User: The target is Cytospin-A from Clupeocephala: QDGFNMLLRRHGGSKRNSLLRWCQSRTQGYKNIDITNFSSSWADGLAFCAVYHSYLPSHISYSTLAPENKRENLGLAFKTGEAVGIGRTLTVEEMLRADGPNWQRVLGYVESIYRHFEM

The starting nanobody, numbered sequentially along its chain, is: QVQLVESGGGLVQAGGSLRLSCAASGLTSSIKAMGWFRQAPGKEREFVAAILRGGVTEYADSVKGRFTISRDNSKNTQYLQMNSLKPEDTAVYYCAASRRHQLRRLSAYAYWGQGTQVTVSS

A model of the two together, with the target as the first chain:
């Protein structure tokens, strides 16, 4: 049985809302982070980097990252995840699309981060 | 059941080296991380180094560049190579194992060895 699904039932919230709260909790105190959704909040890559840094602080020098360096931030995050066995299911290009990233695909990737570290 | 036994501790002069070993038995595929923690007199137990099953490592800032964690899967043994030792490295060193991919968090480690004393004299 999926422990994440059991957590959702226990708290009475949707998978999306529970995962959003988790992201917010993991990134509390990180500069330039305001996670309110699974689309624009993740577009500059810093939210991914902050979540990864919270578990792997030696692999991401968060204090040197800037929100304008979107491609570099996204690349660093996806590389970090891949190194620990989290599938690279998002591309930098799709995150940087003019119409914004697909929230369902971002949600799926963030869920895979949660499952890796918390389950 | 998982059992962890440390060895290799001892007395060494500052600037010297030691290699700690942790022989593990009863490991299952559910063990995702192995680590080293240490506790000096009057202080809380603190993270030193850890390694995921896949080889990714994390180090405490105070030991990075001087200590190296490694694992020999054929012997179910992990090692902590400690170089350039300083008096502040004096502590009891503990081997630990976790069923989670969390490397640095003390509370994620369910299995602990008895500890081995490392004393670094000036």
């Amino acid at each position: 049985q999926d422990g994440f699904n059991m957590l959702l039932r226990r708290h009475g919230g949707s998978k999306r809302n529970s995962l959003l709260r988790w992201c917010q909790s993991r990134t509390q105190g990180y500069k330039n982070i305001d996670i309110t959704n699974f689309s624009s909040s993740w577009a500059d890559g810093l939210a991914f980097c902050a979540v990864y840094h919270s578990y792997l602080p030696s692999h991401i020098s968060y204090s040197t990252l800037a929100p304008e360096n979107k491609r570099e931030n996204l690349g660093l995050a996806f590389k970090t995840g891949e190194a620990v066995g989290i599938g690279r299911t998002l591309t930098v290009e799709e995150m940087l699309r003019a119409d914004g990233p697909n929230w369902q695909r971002v949600l799926g990737y963030v869920e895979s981060i949660y499952r890796h570290f918390e389950m | 059941q998982v059992q962890l036994v440390e060895s290799g501790g001892g007395l060494v002069q500052a600037g010297g080296s030691l290699r700690l070993s942790c022989a593990a038995s009863g490991l299952t595929s559910s063990i995702k991380a192995m680590g080293w923690f240490r506790q000096a007199p009057g202080k809380e137990r603190e993270f030193v180094a850890a390694i995921l099953r896949g080889g990714v490592t994390e180090y405490a800032d105070s030991v990075k560049g001087r200590f190296t964690i490694s694992r020999d899967n054929s012997k179910n043994t992990q090692y902590l190579q400690m170089n350039s030792l300083k008096p502040e490295d004096t502590a009891v060193y503990y081997c630990a194992a976790s069923r989670r991919h969390q490397l640095r968090r003390l509370s994620a480690y369910a299995y602990w060895g008895q500890g081995t004393q490392v004393t670094v004299s000036s």

Advisor: All structures and binding outcomes here are computed rather than measured.

User: I'm worried R100L+H101N in the nanobody might wreck binding. Should I be?

Advisor: Yes, binding is predicted to worsen. In the starting template, R100 forms a salt bridge with target E118, while H101 rests against target H116 and hydrogen-bonds to its backbone. The mutant cannot be placed reliably, so its new contacts are unknown.

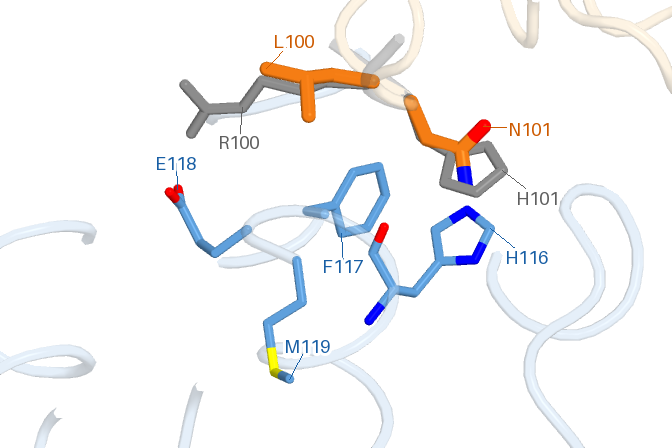
R100L+H101N overlaid on the template's pose, with old side chains gray, new ones orange, and target H116, F117, E118 and M119 blue. The close-ups each come from a single predicted structure, whose polar contacts are dashed; the text counts only contacts that most of the models share.

User: Would H101F be a step backward?

Advisor: Yes, predicted binding worsens, and no dependable pose emerges. Phenylalanine keeps a ring but lacks histidine's nitrogens, which probably costs the hydrogen bond to target H116.

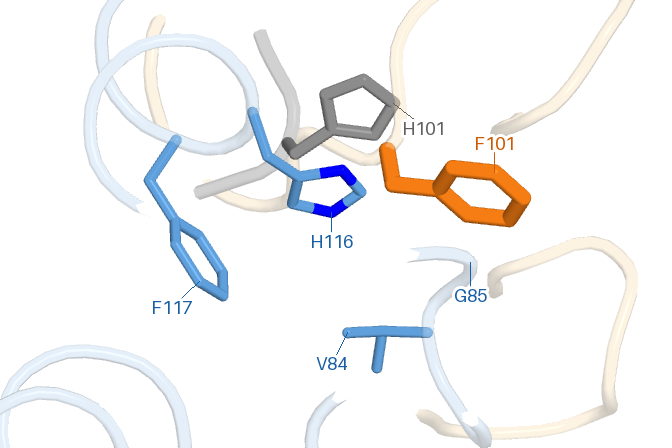
H101F beside target V84, G85, H116 and F117.

User: Predict the outcome of V56I+R104L on complex formation.

Advisor: It is predicted to be strongly favoured, making this mutant the template. V56 touched target H59 and V84, and the larger I56 leans on H59. L104 keeps arginine's contact with target P57, and binder R100 gains packing against target E118. Leucine may suit the nonpolar proline ring better, though either replacement could carry the gain.

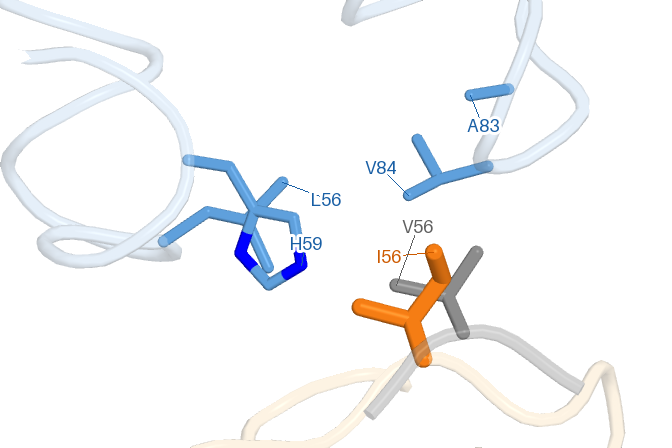
V56I beside target L56, H59, A83 and V84.

User: Should I worry about H101Q+L104V?

Advisor: Yes, binding is predicted to fall sharply, with no trustworthy pose. Glutamine may misplace the hydrogen bond to target H116, or valine may fall short of target P57.

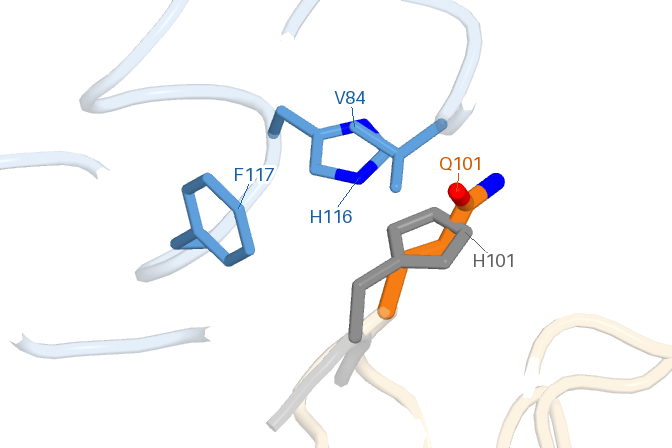
H101Q near target V84, H116 and F117.

User: Would E58S set the binder back?

Advisor: Yes, a long way in the predictions. Binder E58 lies against target L56, P57 and S58, hydrogen-bonding to target H59 and to the side chain and backbone of target S58. The mutant has no reliable placement, and serine is probably too short for that network.

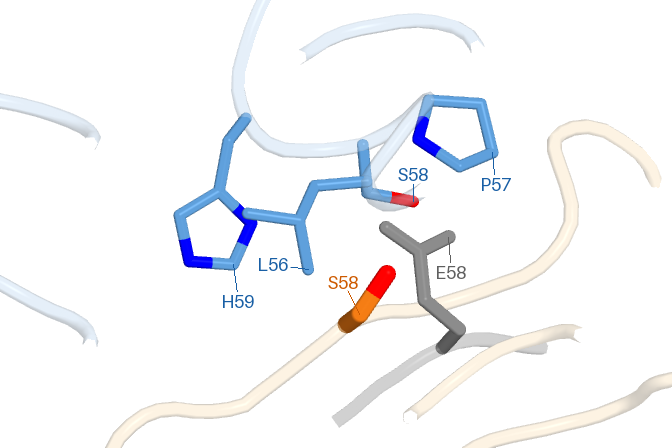
E58S with target L56, P57, S58 and H59.

User: What does R100L alone do to complex formation?

Advisor: It is predicted to favour it, and this becomes the template. Arginine's packing and salt bridge with target E118 give way to leucine resting on target M119. Nonpolar contact with methionine apparently outweighs the charge pair here.

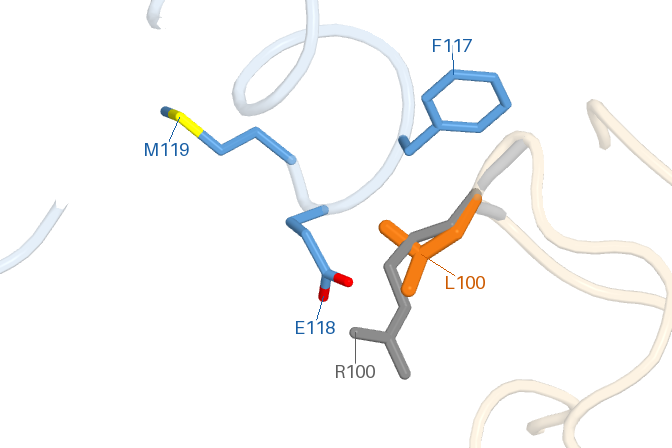
R100L beside target F117, E118 and M119.

User: I'm worried I56N+L100D might ruin binding. Should I be?

Advisor: Yes, expected binding is far weaker, with no credible pose. In this template, I56 touches target H59 and V84, and L100 meets target M119. Polar replacements probably suit these packing sites poorly, though their effects cannot be separated.

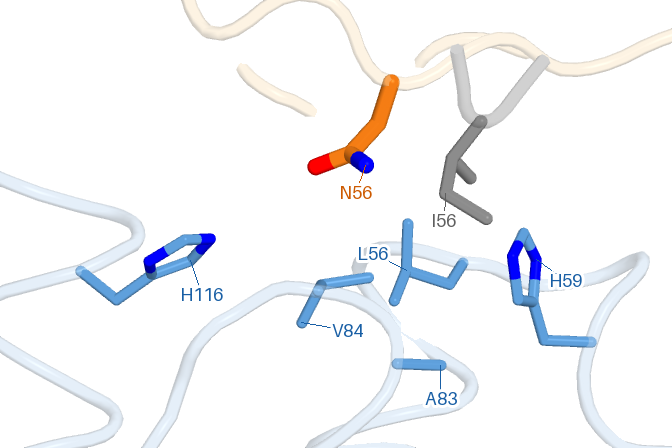
I56N among target L56, H59, A83, V84 and H116.

User: Is K32M+E58T a step backward?

Advisor: Yes, a large one for predicted binding, and the pose is uncertain. Binder K32 only grazes target M119, so the likelier cause is losing glutamate's hydrogen bonds to target S58 and H59.

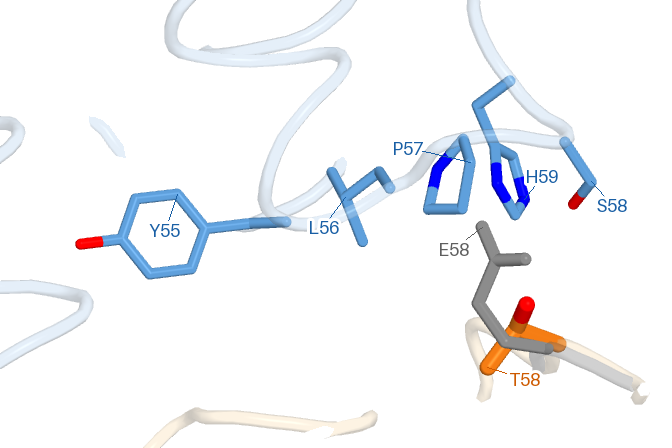
E58T overlaid on the template's pose, near target P57, S58 and H59.

User: Predict how H101N+R105N affects complex formation.

Advisor: It is predicted to be favoured, and both replacements enter the template. N101 keeps histidine's packing and backbone hydrogen bond with target H116 and adds contact with target F117. R105 had a salt bridge with target E118, whereas N105 makes no lasting contact.

The compact amide at 101 may fit better, but neither replacement is isolated. Notably, L100 and N101 together fared worse in the starting design, so the surrounding sequence seems to matter in a way the contacts don't explain.

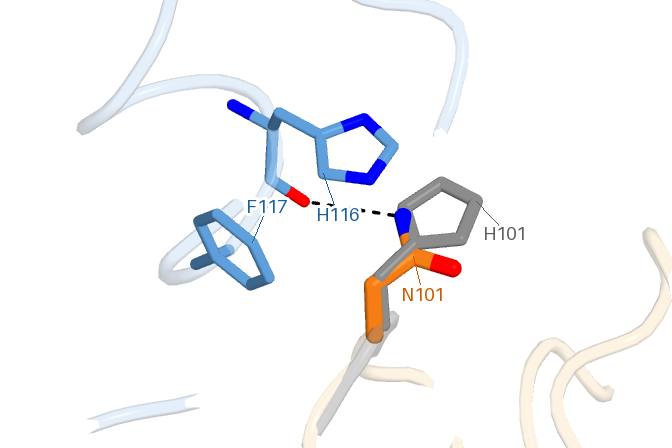
H101N beside target H116 and F117.

User: Should I be concerned about L104P?

Advisor: Yes, computed binding drops steeply, leaving no dependable pose. Proline probably loses leucine's reach toward target P57, and its rigid backbone may distort the binder's CDR3 loop.

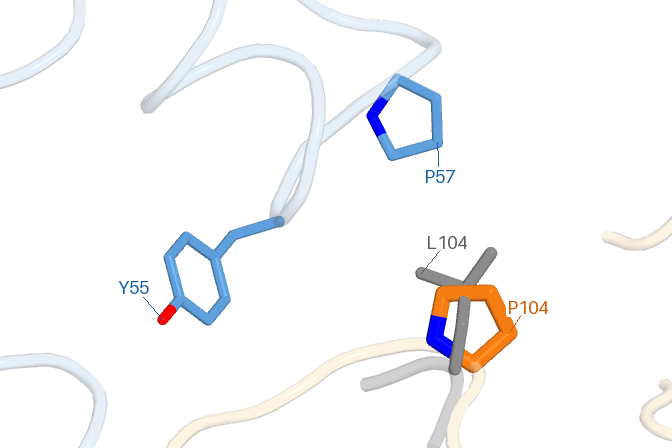
L104P overlaid on the template's pose, by target Y55 and P57.

User: Would N101F+Q102T lose ground?

Advisor: Yes, predicted binding is much worse, and the mutant's placement is unclear. Binder Q102 rests on target Y55 and hydrogen-bonds to target E118 and the backbone of target F117, while N101 bonds to the backbone of target H116. Removing both amides plausibly undoes this polar attachment.

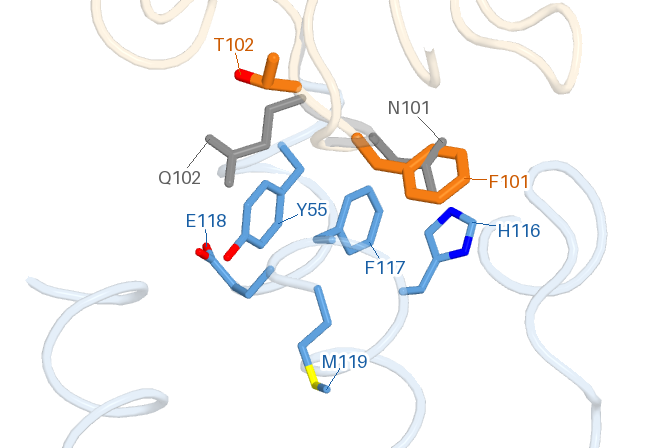
N101F+Q102T overlaid on the template's pose, with target Y55, H116, F117 and E118.

User: What is the outlook for complex formation with I56F+L100F?

Advisor: It is predicted to be strongly disfavoured, with no convincing pose. Both positions stay hydrophobic, but rigid rings may not fit where I56 meets target H59 and V84, or where L100 meets target M119.

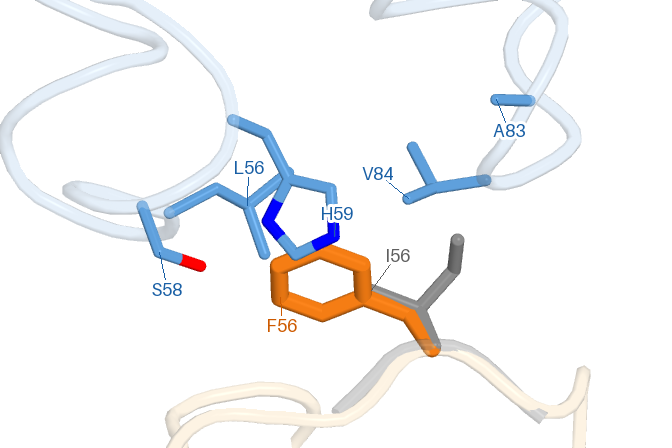
I56F overlaid on the template's pose, near target H59, A83 and V84.

User: I'm worried L100F+L104R might wreck binding. Is that justified?

Advisor: Yes, binding is predicted to weaken greatly, and no reliable pose appears. Phenylalanine may fit target M119 less well than leucine, while arginine brings charge back beside target P57. Either could be responsible.

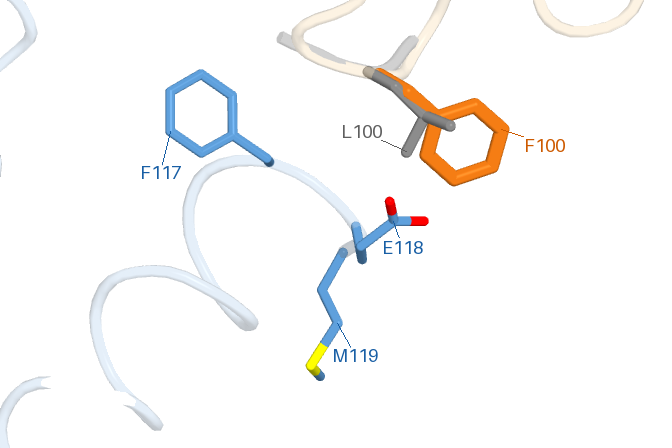
L100F overlaid on the template's pose, beside target F117, E118 and M119.

User: Would I56L+E58F be a step backward?

Advisor: Yes, modelled binding is far poorer, with the new contacts unresolved. Phenylalanine cannot supply glutamate's hydrogen bonds to target S58 and H59. Leucine's different branching may also disturb packing against target H59 and V84.

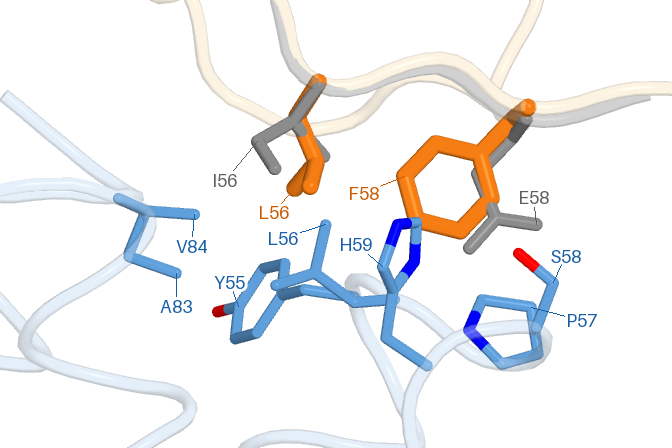
I56L+E58F overlaid on the template's pose, with target P57, S58, H59 and V84.

User: Predict the effect of I56F alone on complex formation.

Advisor: It is predicted to be heavily disfavoured, without a credible pose. This replacement is therefore damaging even without L100F, probably because the space beside target H59 and V84 cannot accommodate the ring.

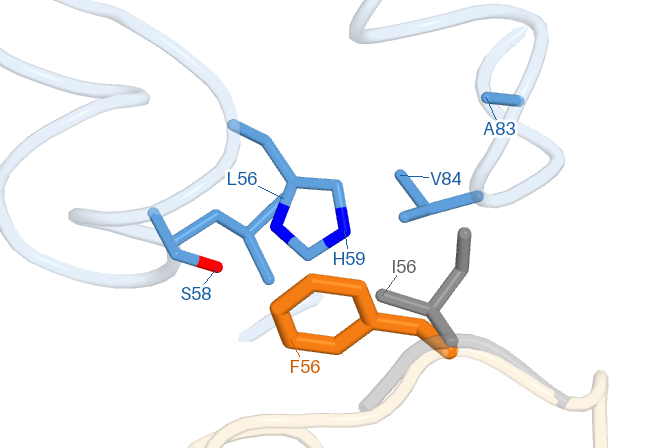
I56F overlaid on the template's pose, among target L56, S58, H59, A83 and V84.

User: Should K32G+I56V worry me?

Advisor: Yes, predicted binding falls a long way, and the pose is uncertain. In this template, K32 hydrogen-bonds to the backbone of target M119. Glycine may lose that bond and loosen CDR1, while valine offers less surface to target H59 and V84. Their shares of the loss are unknown.

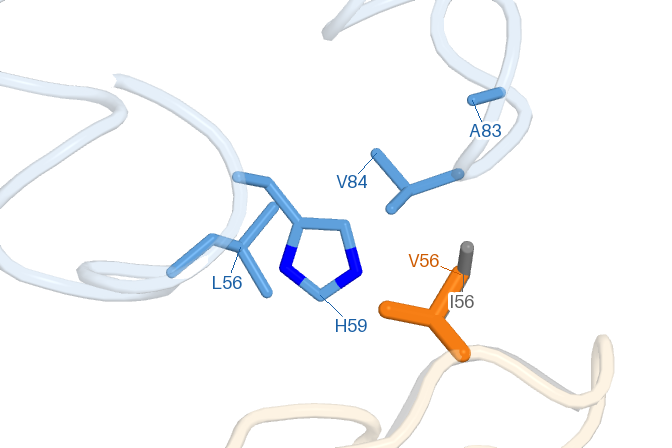
I56V overlaid on the template's pose, by target L56, H59, A83 and V84.

User: Is I56T a step backward?

Advisor: Yes, binding is expected to be much weaker, with no reliable placement. Threonine branches like isoleucine but is smaller and carries a hydroxyl, suggesting that the site at target H59 and V84 needs nonpolar bulk.

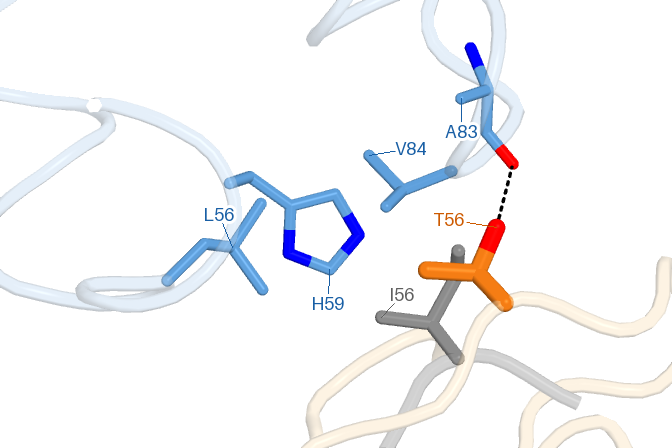
I56T beside target L56, H59, A83 and V84.

User: Which design comes out best overall?

Advisor: The template carrying V56I+R100L+H101N+R104L+R105N, which has a confidently modelled interface and is predicted to bind far better than the start.

Its sequence is: QVQLVESGGGLVQAGGSLRLSCAASGLTSSIKAMGWFRQAPGKEREFVAAILRGGITEYADSVKGRFTISRDNSKNTQYLQMNSLKPEDTAVYYCAASRLNQLLNLSAYAYWGQGTQVTVSS

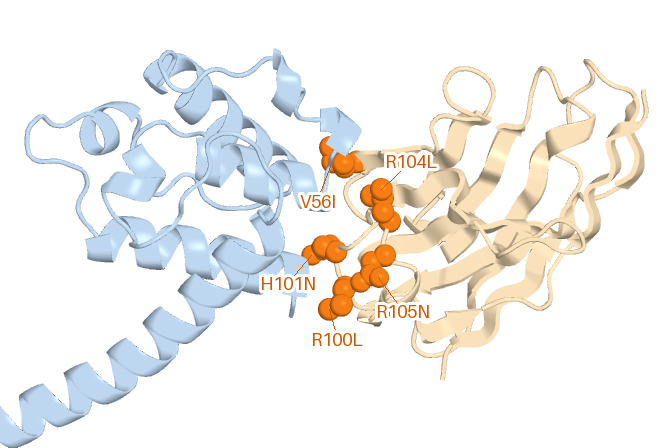
The whole final complex, with the target pale blue, the binder pale orange and side chains that differ from the start as orange spheres.

User: What does this target want from a binder?

Advisor: The predictions favour medium-sized aliphatic side chains at three binder positions: I56 against target H59 and V84, L100 against target M119, and L104 against target P57.

They also favour well-placed hydrogen bonds. Binder E58 engages target S58 and H59, and the compact N101 reaches the backbone of target H116. Binder Q102 bonds to target F117 and E118, and binder K32 to target M119. Both look worth keeping, although neither is replaced alone. Salt bridges from binder positions 100 and 105 to target E118 appear dispensable.

The predictions argue against an aromatic or small polar residue at binder position 56, a shortened side chain at 58, phenylalanine at 101 and proline at 104. Aspartate and phenylalanine at 100 also look unpromising, though that evidence comes only from paired replacements.